Nanobody variants against a Streptomyces restriction endonuclease

The target is a restriction endonuclease from Streptomyces, and the binder is a nanobody; residues are numbered sequentially along each chain.

Target sequence: MQFQQRETTSEWMVERGNPAKGFAQYAHLGAIDELMEKSPELRATIGTDYMVTPDITVSIPDDSAGLMGGAPWLHAAISCKWTIRSDRVQNIRHEFNGLIRHRRGRQPHLITVTAEPLPSRIVAIARGTGELDAVYHVAYDALDQAVRRVGNEKQLADWEECVNLRRILPYERLAETLIRW

Starting nanobody sequence: QVQLQESGGGLVQAGDSLRLSCAASGRTSSIQEMGWFRQAPGKEREFVAGIGWSTSYTHYADFVKGRFTISRDNVKNTVYLQMNSLKPEDTAVYYCAARKYTYRGGGVEEVIYWGQGTQVTVSS

Folding the sequences together gives this model.
């Protein structure tokens, strides 16, 4: 699955595989890495749960003059999953909870992009009390039409609830949403 | 600790180009950003350019924008400053710097490590 973010400002950076500690809200986690190198006992106690590397990061450079400017601000972390089984839902939520708990400063947007064909699986991850903002679907129109054409009353109601609350969105709307936020 | 070794300085004429290198060694896993500062005689040290250690972001001081380019080689743990269209006012000692978070005195602190500097002299 190819994920492309159309850049609408020259200041945004879209990158793959960058660890969260490279961004301003999480830069302090680098000190934990250094401490872990020095102390096997501490490594056994803390583990590596604080280490998160999102599939895709969207960041805003900090142009403030200073000694070295500053680390860019993480605007959004994107988890990219072709399909969403229950184990992948748990992994996404675990990673995003790390980004919520360990930040200092502004909360990044927490987003999943998927091609999952089953509406019930998409609804399952789109619900919840705050681990992610929304699910963006690469074939949204086809899936929406299918649910409306052949879904039973419960399937349609669940789907429409998530769509109306903007928890399930077409992938084409991702850049526009990130610009507004 | 982090050790920084600059190289590539020298005497050049106005309009020439020069490439500085800075190799980082030691405890580099927590480096957040590397960059270059310069200090001319009788003046304060000033920021020139910076680059993220794991990200692609870069920052440039206004006075060098368009003439200088910072880049990195993660395999060699080395940062480069390509200086084009050099002017006599670029004459200075150029210092490599690494910004990282570290654990000191019971807390997490932001620390900057400095190299010894390399002289760049631009004659008219």
């Amino acid at each position: 699955m190819q994920f492309q973010q159309r850049e609408t400002t020259s200041e945004w950076m879209v990158e793959r595989g960058n660890p969260a500690k490279g961004f301003a809200q999480y830069a302090h986690l680098g000190a934990i890495d250094e401490l872990m190198e020095k102390s096997p006992e501490l490594r056994a106690t803390i583990g590596t749960d604080y280490m998160v590397t999102p599939d895709i990061t969207v960041s805003i450079p900090d142009d403030s003059a200073g000694l070295m400017g500053g680390a860019p601000w993480l605007h959004a972390a994107i988890s990219c999953k072709w399909t969403i089984r229950s184990d992948r839902v748990q992994n996404i939520r675990h990673e995003f909870n790390g980004l919520i708990r360990h930040r200092r400063g502004r909360q990044p947007h927490l987003i999943t992009v998927t091609a999952e064909p089953l509406p019930s699986r998409i609804v399952a991850i789109a619900r919840g009390t705050g681990e992610l903002d929304a699910v963006y679907h690469v074939a949204y129109d086809a899936l929406d039409q299918a649910v409306r054409r052949v879904g039973n009353e419960k399937q349609l109601a669940d789907w429409e609830e998530c769509v109306n609350l903007r928890r399930i969105l077409p992938y084409e709307r991702l850049a526009e949403t990130l610009i507004r936020w | 600790q982090v050790q920084l070794q600059e190289s590539g300085g020298g005497l050049v004429q106005a309009g020439d180009s020069l490439r500085l290198s800075c190799a980082a060694s030691g405890r580099t896993s927590s480096i957040q950003e590397m960059g270059w500062f310069r200090q001319a005689p009788g003046k304060e040290r000033e920021f020139v350019a910076g680059i993220g250690w794991s990200t692609s972001y870069t920052h440039y001081a206004d006075f060098v924008k368009g003439r200088f380019t910072i880049s990195r080689d993660n395999v060699k743990n080395t940062v480069y400053l390509q200086m084009n269209s050099l002017k006599p006012e670029d004459t200075a000692v150029y210092y490599c710097a690494a910004r990282k978070y570290t654990y000191r005195g019971g807390g997490v602190e932001e620390v900057i490590y400095w190299g010894q500097g390399t002289q760049v002299t631009v004659s008219s």

Every structure and every verdict on binding below was computed from modelled interfaces, and none was measured.

The first variant carried two neighbouring substitutions in CDR3, Y101N and T102K. Now, when it comes to Y101N with T102K, predicted binding to the target got worse, so the starting design remained the template. Y101N replaced an aromatic ring with a small polar amide, and T102K put a long, positively charged chain where a short hydroxyl side chain had been. Neither the template nor the variant had a reliably modelled placement on the target, so no contacts can be cited to explain the drop.

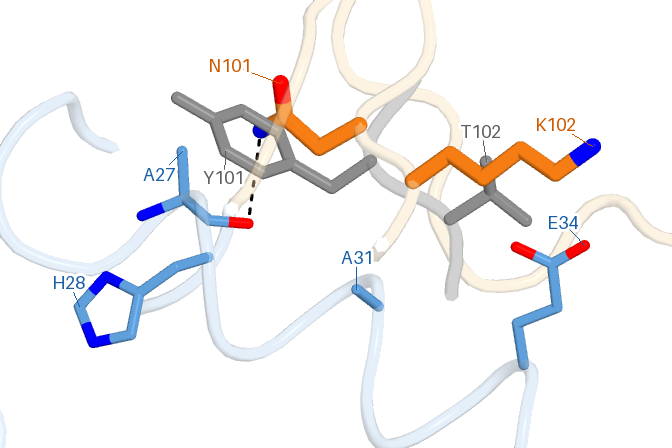
Close-up of Y101N and T102K, with the old side chains in gray, the new ones in orange and the target's A27, H28, A31 and E34 in blue. The close-ups each come from a single predicted structure, whose polar contacts are dashed; the description keeps to bonds found in a majority of the models.

The next variant had a single substitution in CDR1, R27N. Under R27N, predicted binding to the target was about the same, and the template did not change. The substitution removed a positive charge and left a shorter, neutral, polar side chain. The placement was again too uncertain, before and after, to say what either residue did at the interface.

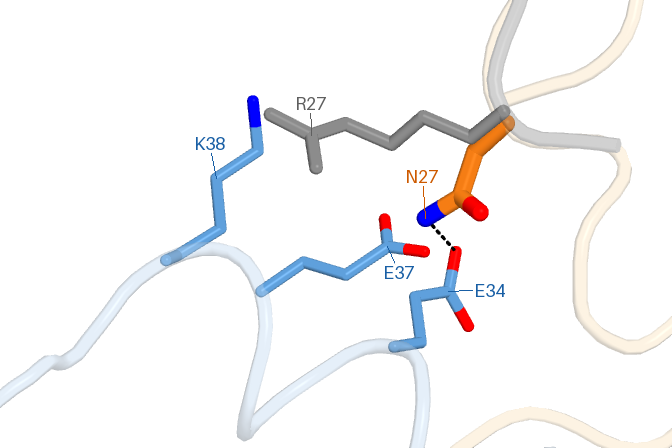
Close-up of R27N, with the target's E34, E37 and K38.

Y57H in CDR2 was then combined with R99Y in CDR3. As for this pair, the binder was predicted to end up binding worse, and the template was kept. Y57H exchanged a phenol for a smaller, more polar ring, while R99Y gave up a positive charge for an aromatic side chain. With no dependable placement for either design, the contacts do not explain the loss, and the two substitutions cannot be told apart.

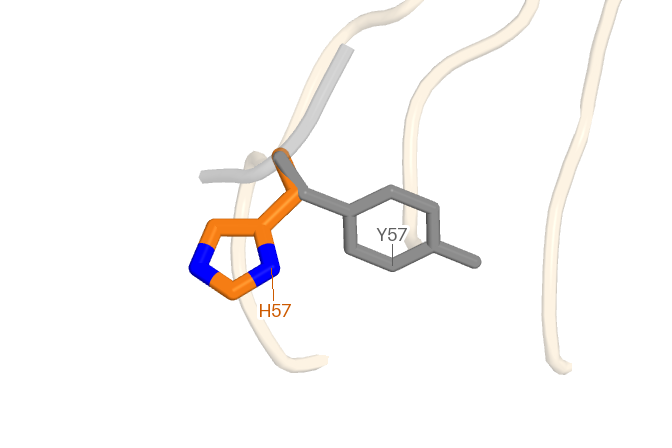
Close-up of Y57H, with the old binder laid onto the new pose and no target residue close enough to be drawn.

Another variant joined S29A in CDR1 to Y57Q in CDR2. Now, when it comes to S29A with Y57Q, predicted binding got worse, and the template stood. S29A removed a hydroxyl, and Y57Q replaced an aromatic ring with a flexible amide. Position 57 had now lost its tyrosine in two weaker variants, but each time alongside another substitution, and there was still no trustworthy set of contacts to consult.

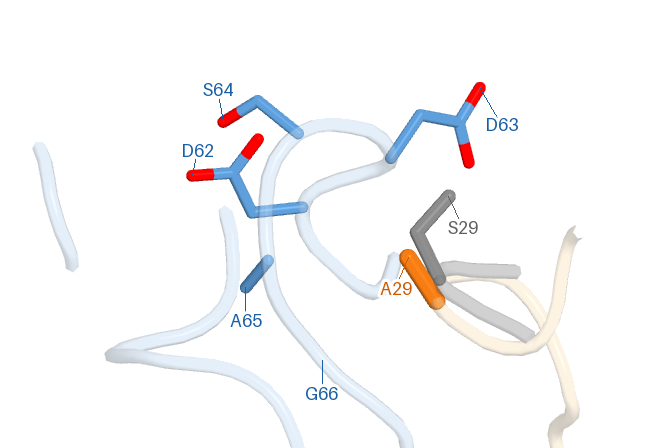
Close-up of S29A, with the old binder laid onto the new pose and the target's D62, D63, S64, A65 and G66.

S29G in CDR1 was next paired with S54Y in CDR2. Under S29G and S54Y, predicted binding to the target was better, and this variant became the template. Contacts could now be read at both positions: Y54 lay against the target's P19, K21 and G22, while G29 only grazed K21. A tyrosine offers far more surface than a serine, which probably suits this stretch of the target, though the pair was tested together and the credit cannot be divided.

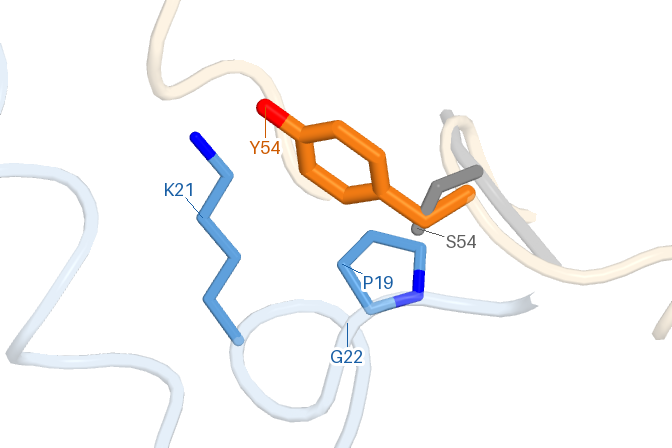
Close-up of S54Y, with the target's P19, K21 and G22.

The following variant combined G35D in CDR1 with Y101H in CDR3. As for this pair, the binder was predicted to end up binding far worse, and the template was retained. In the template, G35 sat at the edge of the target's M68 and Y101 packed against A27; the variant had no reliable placement at all. A likely reason is that D35 brought a negative charge close to a greasy methionine, but Y101H changed at the same time and may share the blame.

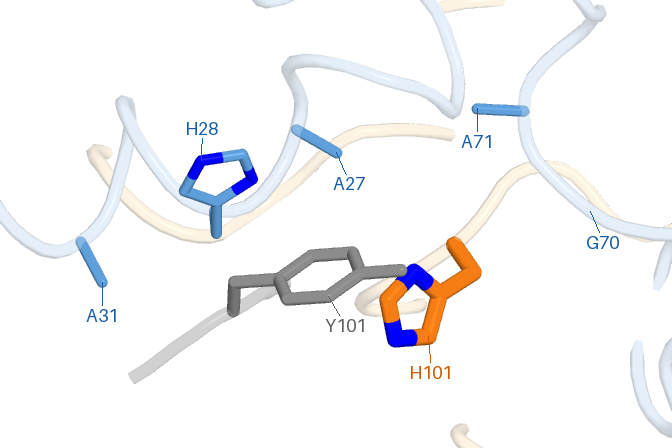
Close-up of Y101H, with the variant laid onto the earlier design's pose and the target's A27, H28, A31, G70 and A71.

Y103F, in CDR3, was tested alone. Now, when it comes to Y103F, predicted binding stayed about where it was, and the template was unchanged. The substitution removes only the hydroxyl of tyrosine. Both the old and the new ring packed against the target's L35, which suggests that the aromatic face matters here more than the hydroxyl.

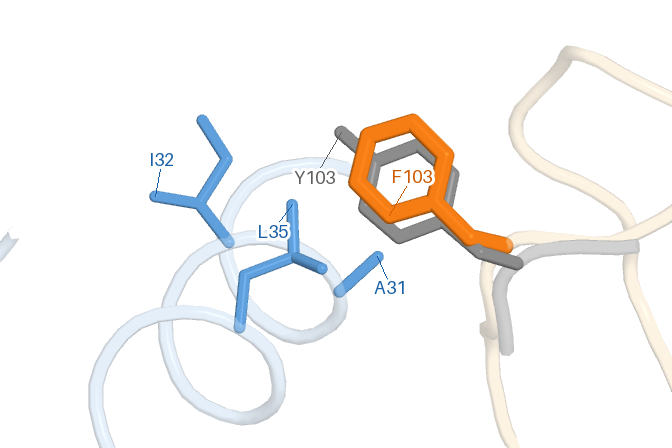
Close-up of Y103F, with the target's A31, I32 and L35.

K100L and V108T, both in CDR3, came as a pair. Under these substitutions, predicted binding to the target was roughly unaffected, and the template stayed. K100 had formed a salt bridge with the target's E34, and L100 made no lasting contact. V108 had packed on H28 and A31, whereas T108 hydrogen-bonded to the target's R104. The new polar contact may have offset part of what was lost, but the pair does not show how much each change was worth.

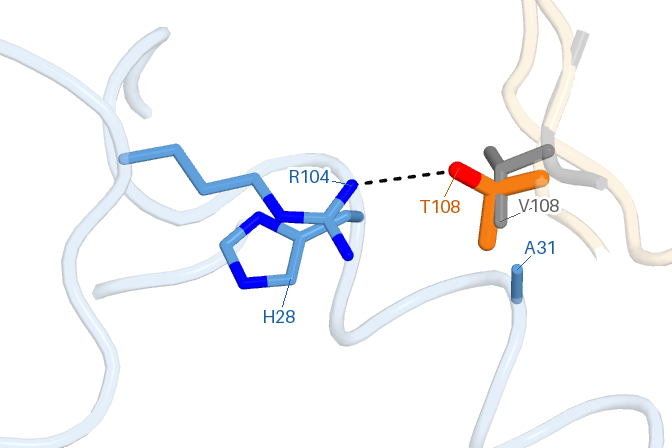
Close-up of V108T, with the target's H28, A31 and R104.

R27N was then tried on the new template. As for R27N, the binder was predicted to end up binding about as well as before, so it was not carried forward. R27 had packed on the target's K38 with its own positive charge close by, an unfavorable pairing. N27 hydrogen-bonded to E34 instead. Relief from the like charges was probably balanced by the loss of the longer side chain's packing.

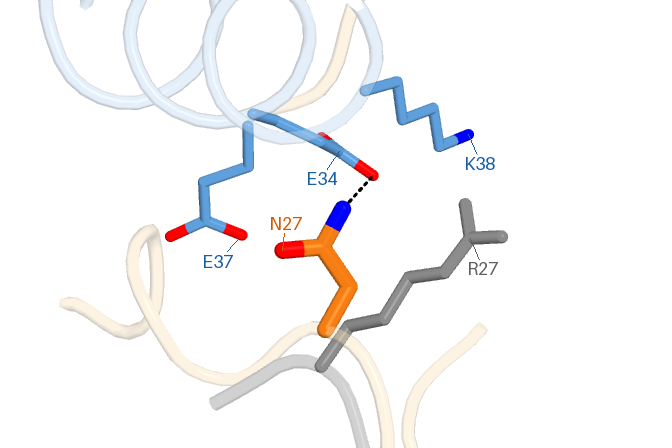
Close-up of R27N, with the target's E34, E37 and K38.

T102E and I112T, both in CDR3, were introduced together. Now, when it comes to this pair, predicted binding held about level, and the template was kept. T102 had lightly touched the target's A31 and E34, and E102 held no steady contact, as might be expected of an acid facing an acid. I112 had packed on L67, a contact T112 lost. Elsewhere, F37, Y103 and V108 lost packing on L67, L35 and H28, while E33 gained G69 and Y101 gained A31. The contacts do not clearly explain why the result was so even.

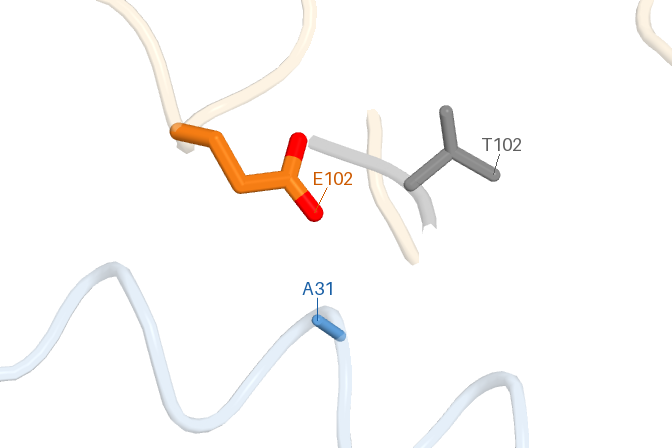
Close-up of T102E, with the old binder laid onto the new pose and the target's A31.

R27N returned, this time with a second CDR1 substitution, E33I. Under R27N and E33I, predicted binding to the target was better, and both substitutions entered the template. N27 hydrogen-bonded to and packed on the target's E34. E33 had lain against M68, and I33 packed on M68 and G70. The modelled interface also gained a hydrogen bond from G29's backbone to K21, and packing by Y57 on G69 and H59 on D63. Since R27N alone had been level on this same template, the gain points to E33I, at least with N27 present. An uncharged, greasy side chain is probably a better match for M68 than an acid.

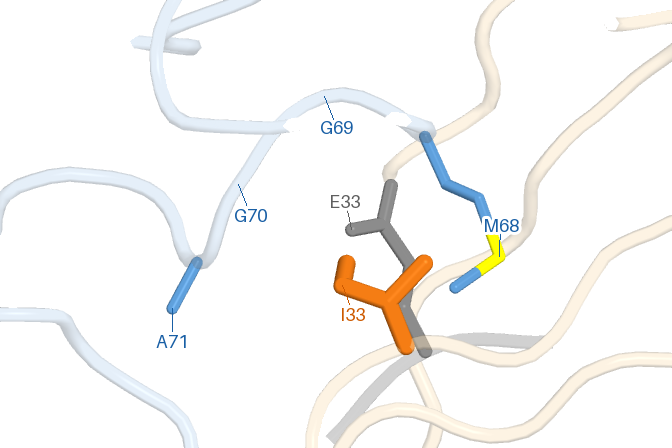
Close-up of E33I, with the target's M68, G69, G70 and A71.

T55Y and Y57T, two nearby CDR2 substitutions, were made together. As for this pair, the binder was predicted to end up binding far worse, and the template was retained. T55 had packed on the target's F23 and P72. Y57 had packed on M13, P61, D63 and G69 and hydrogen-bonded to D63. No reliable placement survived in the variant. Threonine at 57 lacks the ring needed for such broad packing, which may be much of the reason, although the added bulk at 55 could also have hurt.

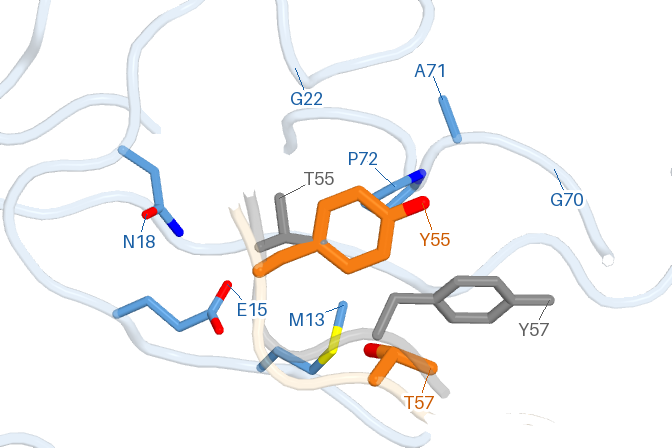
Close-up of T55Y and Y57T, with the target's M13, E15, N18, G22, G70, A71 and P72.

S56R in CDR2 was combined with A98G in CDR3. Now, when it comes to S56R with A98G, predicted binding got worse, and the template remained. S56 had hydrogen-bonded to the target's E15 through both its backbone and its side chain. R56 kept the backbone bond, added a salt bridge with E15 and packed on M13. A98 had only brushed M68, and G98 lost even that. Meanwhile Y57 gave up its contacts with D63 and G69 for hydrogen bonds to the backbone of E11, M13 and S59, and N27 lost its bond to E34. The new salt bridge may not have repaid this disturbance.

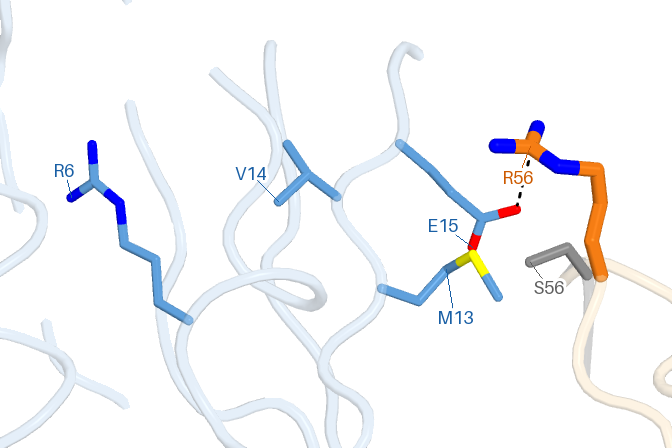
Close-up of S56R, with the target's R6, M13, V14 and E15.

S30G, in CDR1, was tested alone. Under S30G, predicted binding to the target was better, and the substitution was carried forward. The binder's S30 had packed on the target's own G30; its replacement, G30, only skimmed the target's G30 and D33. N27 gained packing on E37 but lost its hydrogen bond to E34, and G29 lost its backbone bond to K21. The smaller residue may simply fit this spot better, but the contacts alone do not account for the gain.

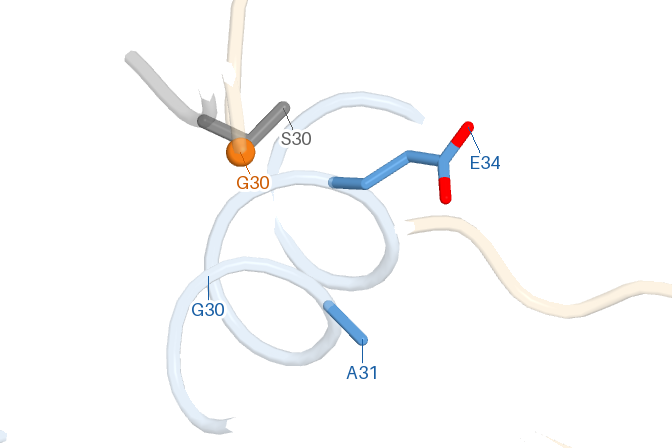
Close-up of S30G, with the target's G30, A31 and E34.

K100G, in CDR3, was also a lone substitution. As for K100G, the binder was predicted to end up binding worse, and the template stood. K100 had formed a salt bridge with the target's E34, and G100 made no steady contact. N27 also lost its packing on E37, while Y54 gained a hydrogen bond to K21. Losing the opposite charge is a plausible cause, but K100L had lost the same salt bridge without a predicted penalty, alongside V108T on an earlier template. Glycine's lack of any side chain may therefore matter too.

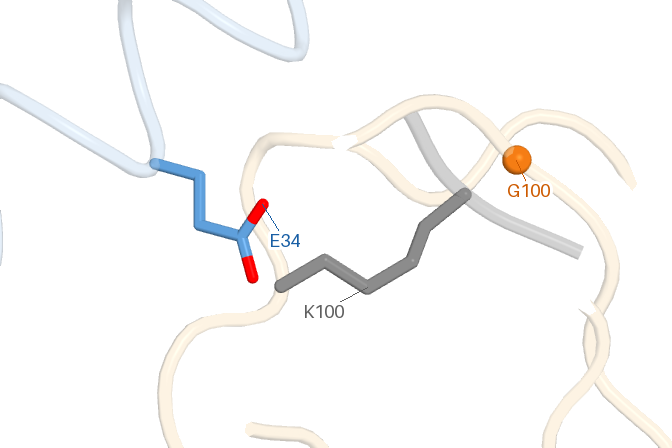
Close-up of K100G, with the target's E34.

The best design overall was thus the S30G variant, which carries R27N, S29G, S30G, E33I and S54Y relative to the start. It was predicted to bind far better than the starting design, with moderate confidence in its modelled interface.

Final nanobody sequence: QVQLQESGGGLVQAGDSLRLSCAASGNTGGIQIMGWFRQAPGKEREFVAGIGWYTSYTHYADFVKGRFTISRDNVKNTVYLQMNSLKPEDTAVYYCAARKYTYRGGGVEEVIYWGQGTQVTVSS

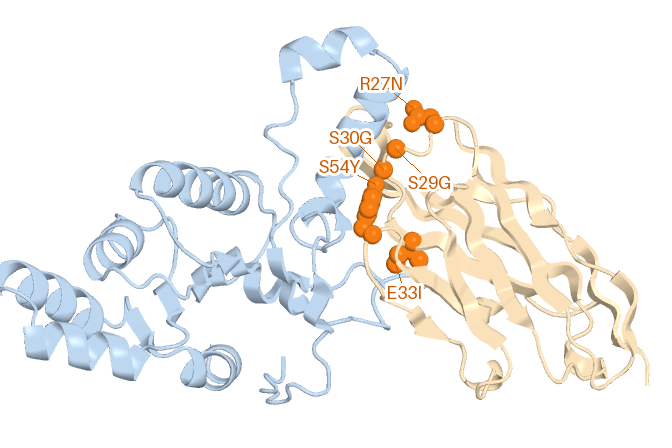
The whole final complex, with the target in pale blue, the binder in pale orange and the side chains that differ from the start as orange spheres.

What the predictions favor for this target is a binder that matches its greasy, acidic and tight regions separately. Around the target's L67 and M68, they favor uncharged, nonpolar side chains: I33 did better than E33, and F37, F47 and A97 pack there too. G35 is best left small, since aspartate there accompanied a collapse, though Y101H was also present.

Along the target's acidic helix, K100 pairs with E34 and is worth keeping; glycine was worse, while leucine's level result leaves the value of the charge itself uncertain. N27 suits E34 and E37 but gave no gain by itself. Y101 should probably stay aromatic against A27 and H28, as both replacements came in weaker pairs. Position 103 accepted tyrosine or phenylalanine against L35. Glycine is favored at 30, and also at 29, though there it was tested only with S54Y.

In CDR2, Y54 covers P19, K21 and G22, and Y57 reaches M13, P61, D63, G69 and P72. Histidine, glutamine and threonine at 57 all appeared in weaker variants, always with a partner, so keeping the tyrosine is the safer choice. T55 against F23 and S56 against E15 are best kept small, again with the doubt that their larger replacements were tested in pairs. The things to avoid are acids near M68, loss of the aromatic ring at 57, and trusting a new salt bridge to make up for contacts disturbed around it.